# Editing a nanobody against an Actinomycetota peptidase S26 domain-containing protein

Target, the peptidase S26 domain-containing protein (possibly one domain of it): MQPLGRWPARRVLVRGPSMSPTLQHGDTVIAVRGAPREGDVVLVSWASRPRQLSVKRAVRPEPGGWHVRGDNRFGSTDSRELGPATVHAVVRWRLWPRPRRL

Starting nanobody: QVQLQESGGGLVQPGGSLRLSCAASGGSSGPYRMSWVRQAPGEGREWVSSINSFIDSTFYADSVKGRFTIARDNVKNTLYLLMDSLKSDDTAVYYCAKAHPLAPEDDYDHWGQGTQVTVSS

The site comprises target strand residues, including R10 to V14, L43 and H88, along with R15 and the loop from R49 to L53. The starting binder meets it mainly through CDR2 and CDR3, while framework W47 and CDR1 R33 also reach target R51. Numbering is sequential along each chain and follows no antibody scheme.

All structures and effects on binding are computed, not measured. Each trial edits the best design so far, the incumbent, and is compared with it. Edits carry forward only when their variant becomes the incumbent.

## Trial 1: F54W

Binder F54 in CDR2 lies against target R10, V12, L43 and L53, and its backbone hydrogen-bonds to R10. F54W is predicted to be strongly affinity-reducing. The variant cannot be placed reliably on the target, perhaps because the indole is too large for this mostly hydrophobic patch.

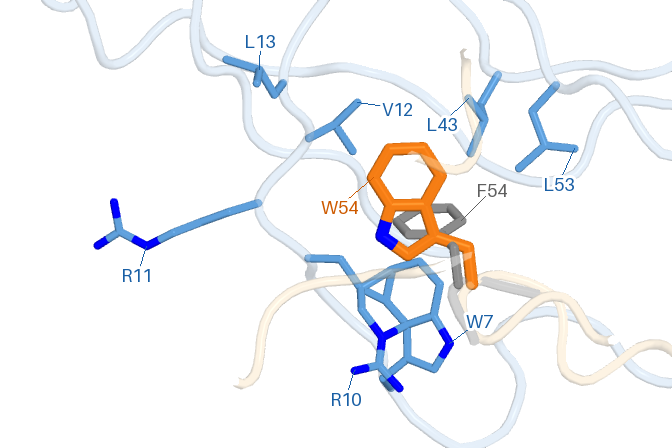
F54W near target W7, R10, V12, L43 and L53, with the old side chain in gray, the new one in orange and target residues in blue. Each close-up shows one of several predicted models, with close polar atoms joined by dashes; only those that persist from model to model count as bonds in the text.

## Trial 2: A103G

Binder A103 in CDR3 only grazes target R15 and Q52. For A103G, the model expects binding to fall sharply. No dependable bound arrangement emerges. Since alanine makes so little contact, its role may be to restrain a loop that glycine leaves too flexible.

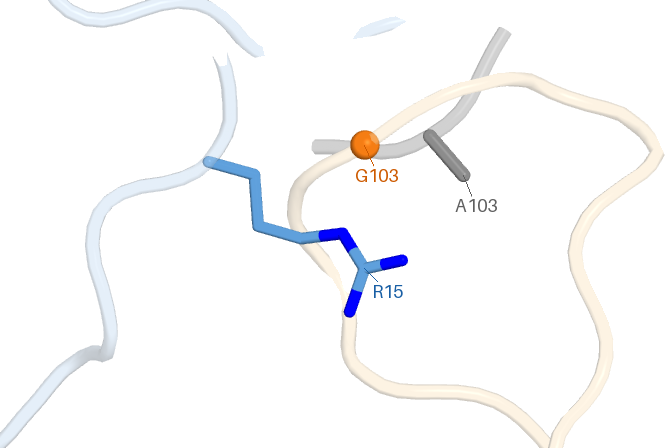
A103G beside target R15.

## Trial 3: A103Y

The same alanine, at the edge of target R15 and Q52, becomes tyrosine. With A103Y, predicted affinity decreases greatly. The binding geometry is again uncertain. A plausible reading is that this part of the loop has no room for an aromatic ring.

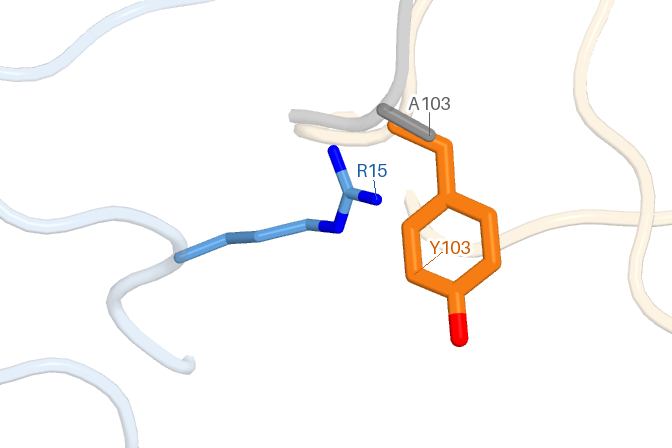
A103Y beside target R15.

## Trial 4: H100L

Binder H100 in CDR3 rests on target L13 and hydrogen-bonds to its backbone. Once H100L is introduced, the nanobody is predicted to bind more weakly.

Leucine still contacts L13, but its side chain cannot form the hydrogen bond. Binder P31, L102 and E105 gain contacts, while binder R33 loses its bond to the target R51 backbone and binder D56 its salt bridge to target R10. A nonpolar residue may fit poorly beside this strand's polar backbone, although the wider rearrangement could also matter.

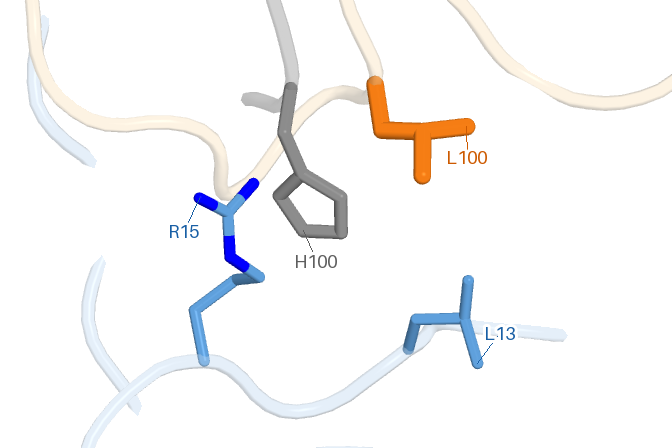
H100L near target L13 and R15.

## Trial 5: P31D

Binder P31 in CDR1 makes only glancing contact with target R11. The computed verdict on P31D is improved binding, and the variant becomes the incumbent.

D31 forms a salt bridge with target R10, which gives up its bridge to binder D56. A carboxylate suits this arginine-rich strand, and position 31 may be the better place from which to reach R10.

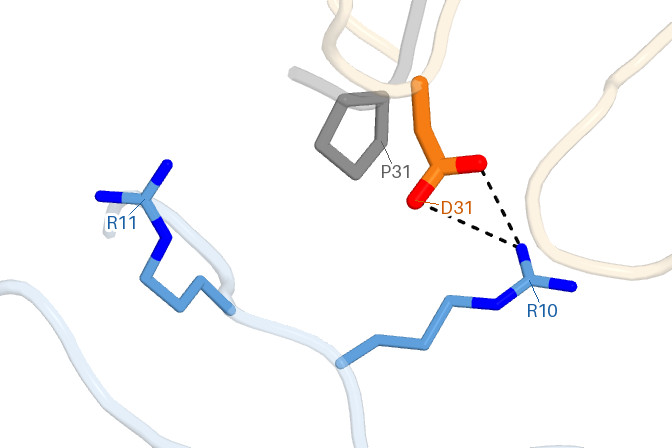
P31D near target R10 and R11.

## Trial 6: A103G with D31 present

In the new incumbent, binder A103 still just brushes target R15 and Q52. A103G is modelled as affinity-reducing, though by less than in trial 2. Glycine keeps the same marginal contacts, and binder D106 gains a salt bridge with target R51. The contacts do not explain the loss, leaving loop flexibility as a possible cause.

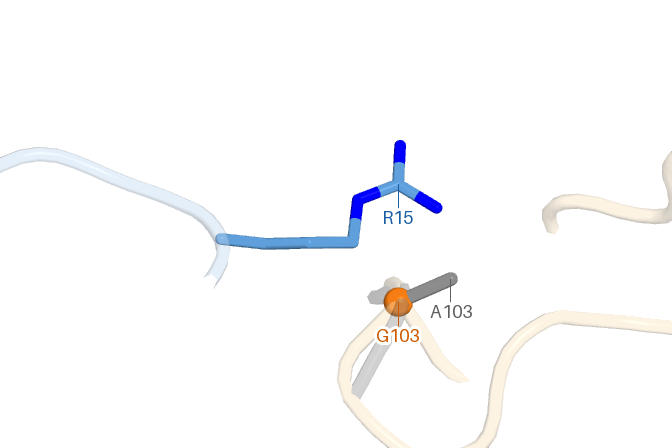
A103G beside target R15.

## Trial 7: F54L

Binder F54 now sits against target W7 as well as R10, V12, L43 and L53, with hydrogen bonds from its backbone to W7 and R10. For F54L, the model expects binding to hold about level, so the incumbent stays.

Leucine keeps the packing except at W7 but loses the hydrogen bonds. Binder P101 loses its backbone bond to target L53, while binder D56 regains its bridge to target R10. Together with F54W, this suggests that the patch accepts a somewhat smaller hydrophobic group more readily than a larger one.

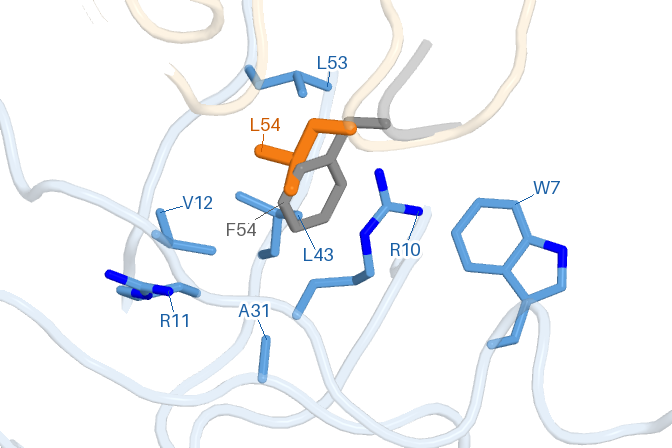
F54L among target W7, R10, V12, L43 and L53.

## Trial 8: P104Q and Y108R

In CDR3, binder P104 lightly touches target Q52, and binder Y108 does the same with target R51. With P104Q and Y108R, affinity is expected to decrease steeply.

The model finds no trustworthy placement. Removing proline may loosen the loop, and the added arginine may be repelled by target R51, but the two effects cannot be separated.

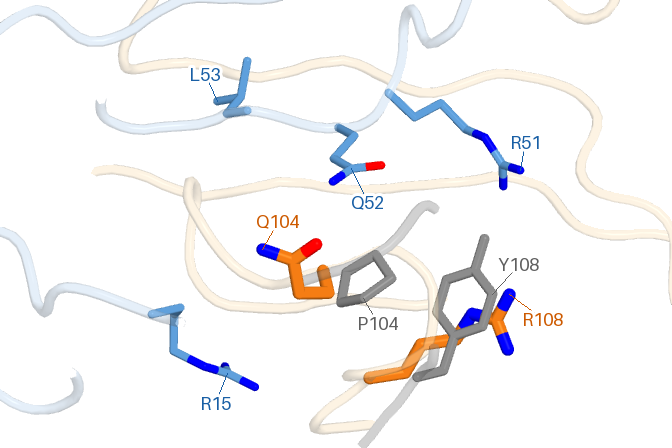
P104Q and Y108R near target R15, R51, Q52 and L53.

## Trial 9: G30D

Binder G30 in CDR1 has no persistent contact with the target. Once G30D is introduced, the nanobody becomes a tighter binder in the prediction, and the incumbent now carries D30 and D31.

D30 forms a salt bridge with target R11, while the backbone of binder S53 loses its hydrogen bond to target R10. Pairing another arginine from a previously idle position probably outweighs that loss.

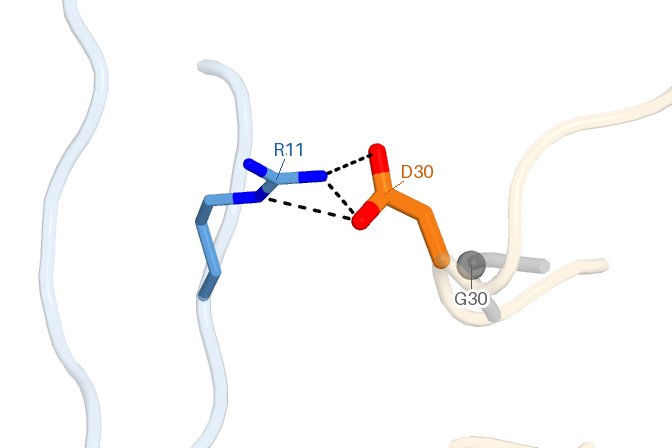
G30D beside target R11.

## Trial 10: D107R

Binder D107 in CDR3 forms a salt bridge with target R15. The modelled verdict on D107R is reduced binding.

The new arginine places a positive charge close to R15, and the bridge from binder D30 to target R11 also disappears. Binder L102 gains contact with target V14, which seems too little to offset the change from attraction to repulsion.

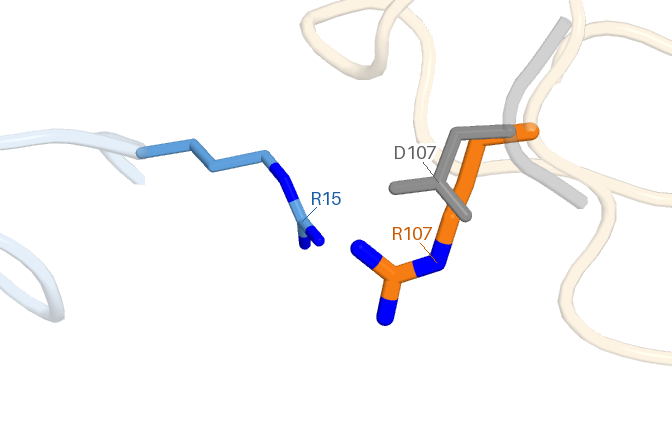
D107R beside target R15.

## Trial 11: A99S

Binder A99 in CDR3 does not consistently reach the target. A99S is predicted to be roughly affinity-neutral and is not retained. Serine likewise makes no lasting contact, which probably explains the indifference, although binder F54 loses its packing against target W7.

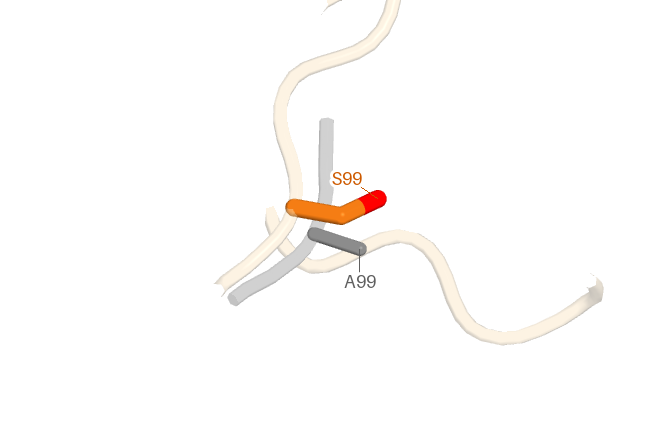
A99S, with no target residue close enough to be drawn.

## Trial 12: N52T and H100S

Binder N52 in CDR2 skims target R51 and L53, while binder H100 contacts target L13 and bonds to its backbone. For N52T with H100S, the model expects binding to rise, and both edits enter the incumbent.

T52 hydrogen-bonds to the R51 backbone and rests against L53, as befits a side chain with both a hydroxyl and a methyl group. S100 leaves L13 and only grazes target R15. Binder D31 gives up target R10 to contact V12 and bond to the L13 backbone. Binder F54 gains target A31, and binder L102 loses target V12.

D31 thus appears to take over the histidine's hydrogen bond, a replacement absent in the H100L variant. Neither edit is tested alone, so the credit belongs to the pair.

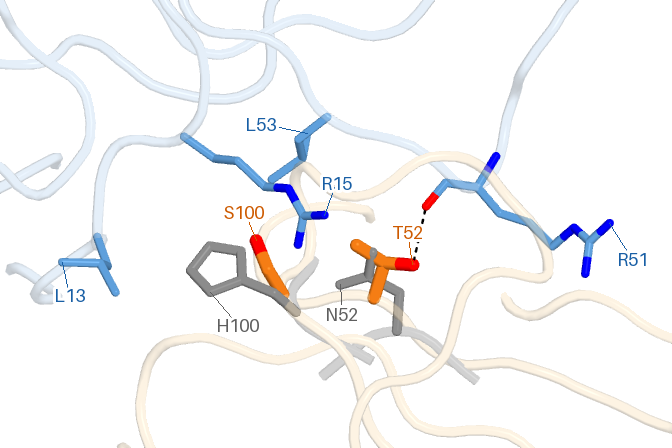
N52T and H100S near target L13, R15, R51 and L53.

## Trial 13: I55L and P101A

Binder I55 in CDR2 lies against target R51, L53 and H88. Binder P101 in CDR3 contacts L53 and shares a backbone-to-backbone hydrogen bond with it. With I55L and P101A, predicted affinity decreases.

L55 retains only H88, and A101 scarcely reaches L53. Binder D31 returns from target V12 and L13 to R10, and binder S53 and S100 gain hydrogen bonds. Poorer coverage of L53 is a likely cause, to which either edit may contribute.

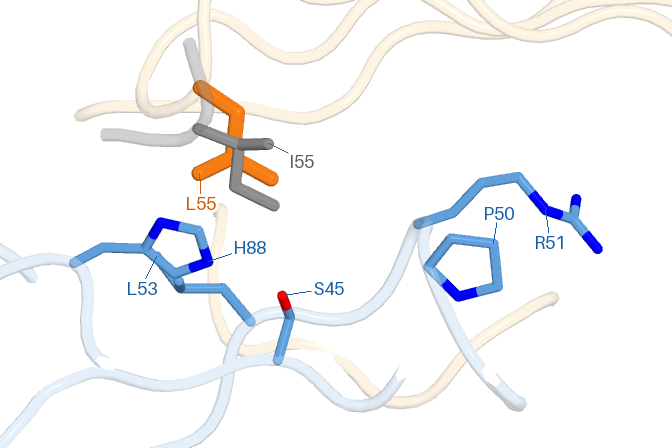
I55L near target S45, P50, R51, L53 and H88.

## Trial 14: L102R

Binder L102 in CDR3 nestles against target V14, R15 and L53. Once L102R is introduced, the nanobody is predicted to be a much weaker binder. No reliable complex results. Arginine would bring a charge onto hydrophobic residues and next to R15, both probably unfavorable.

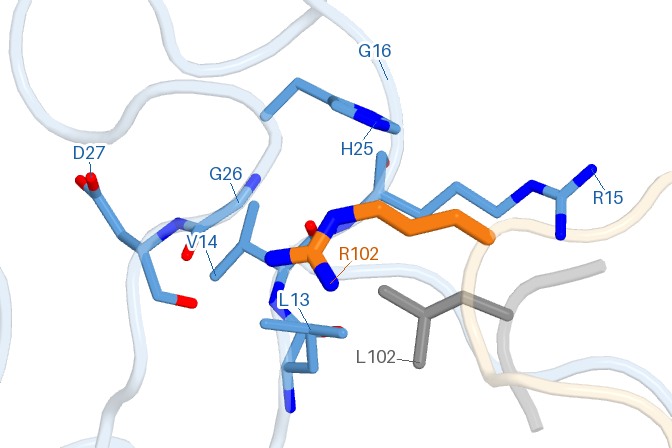
L102R laid onto the earlier design's pose, near target L13, V14, R15, H25 and D27.

## Trial 15: S28T

Binder S28 in CDR1 has no stable target contact. The computed verdict on S28T is essentially unchanged binding, and serine stays. Threonine just reaches target R11, and its extra methyl group seems too peripheral to matter.

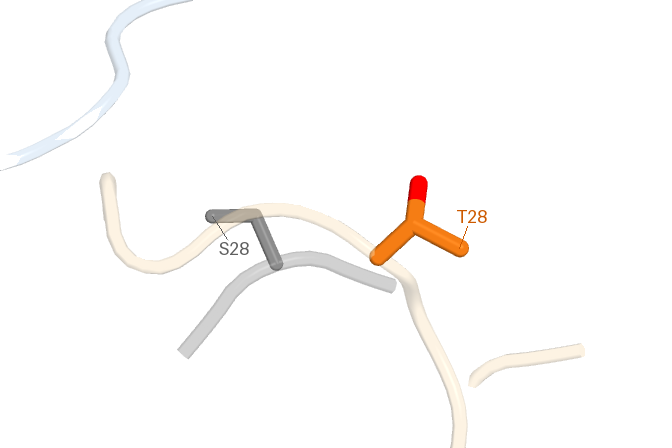
S28T, with no target residue close enough to be drawn.

## Trial 16: T52N and A103S

Binder T52 bonds to the target R51 backbone and contacts L53, while binder A103 brushes target R15 and Q52. T52N with A103S is predicted to be strongly affinity-reducing.

N52 keeps only faint contact with R51 and L53, and S103 remains marginal. Binder D31 loses target V12 and L13, binder F54 loses target A31, and binder L102 regains V12. This reverses much of the contact pattern from trial 12 and suggests a role for threonine. However, every other edit at position 103 also fares poorly, so A103S may share the responsibility.

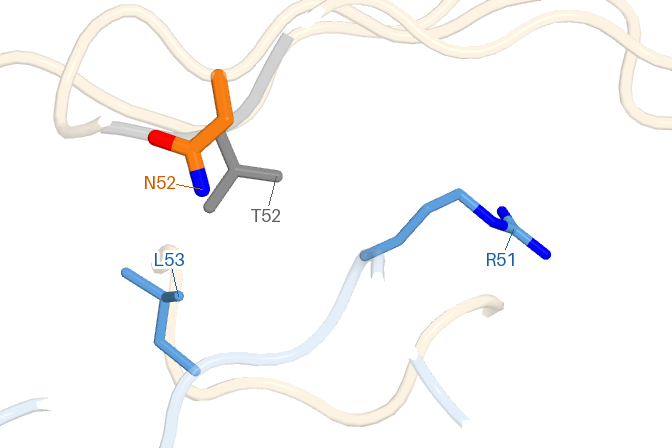
T52N near target R51 and L53.

## Trial 17: D56F and S100I

Binder D56 in CDR2 now forms a salt bridge with target R33, and binder S100 lightly touches target R15. For D56F with S100I, the model expects binding to fall sharply.

The variant has no well-defined placement. Phenylalanine removes a charge partner for the arginine, and isoleucine makes position 100 nonpolar, as leucine does in trial 4. Either or both could account for the loss.

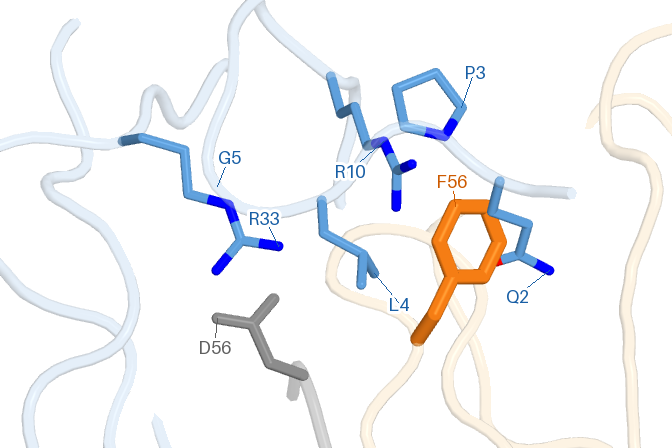
D56F laid onto the earlier design's pose, near target Q2 to G5, R10 and R33.

## The resulting design

The best design is the variant from trial 12, carrying G30D, P31D, N52T and H100S. It is predicted to bind far better than the start, and its interface is modelled with confidence.

Final sequence: QVQLQESGGGLVQPGGSLRLSCAASGGSSDDYRMSWVRQAPGEGREWVSSITSFIDSTFYADSVKGRFTIARDNVKNTLYLLMDSLKSDDTAVYYCAKASPLAPEDDYDHWGQGTQVTVSS

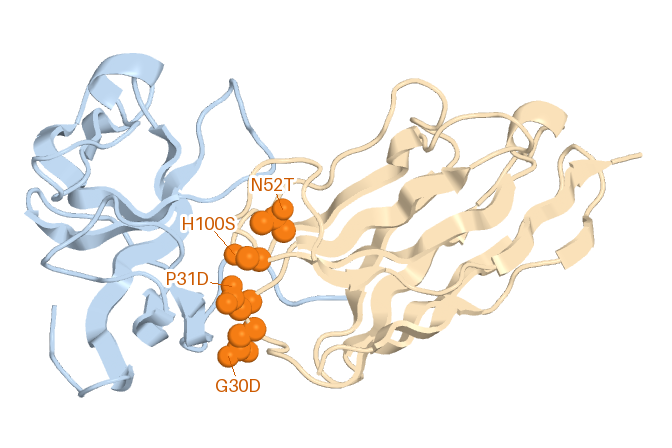
The whole final complex, with the target in pale blue, the binder in pale orange and the side chains that differ from the start as orange spheres.

## What the target wants from a binder

The predictions favor acidic side chains around a hydrophobic center. Binder D30 pairs with target R11, D56 with target R33, E105 and D106 with target R51, and D107 with target R15. Binder D31 can engage either target R10 or, as in the best design, the L13 backbone.

At the center, binder F54, I55, P101 and L102 cover target L53 and nearby V12, V14, L43 and H88, while binder R33, W47 and F59 lie against target R51. Position 54 accepts phenylalanine or leucine. Threonine at 52, bonded to the target R51 backbone, is favored together with a small polar serine at 100. Alanine is the preferred residue among those tried at 103, despite its slight contact, whereas conservative edits at 28 and 99 make little difference.

The predictions disfavor arginine at binder positions 102 and 107, tryptophan at 54, leucine at 100, and glycine or tyrosine at 103. They also disfavor P104Q with Y108R, I55L with P101A, T52N with A103S, and D56F with S100I, although these are judged only as pairs.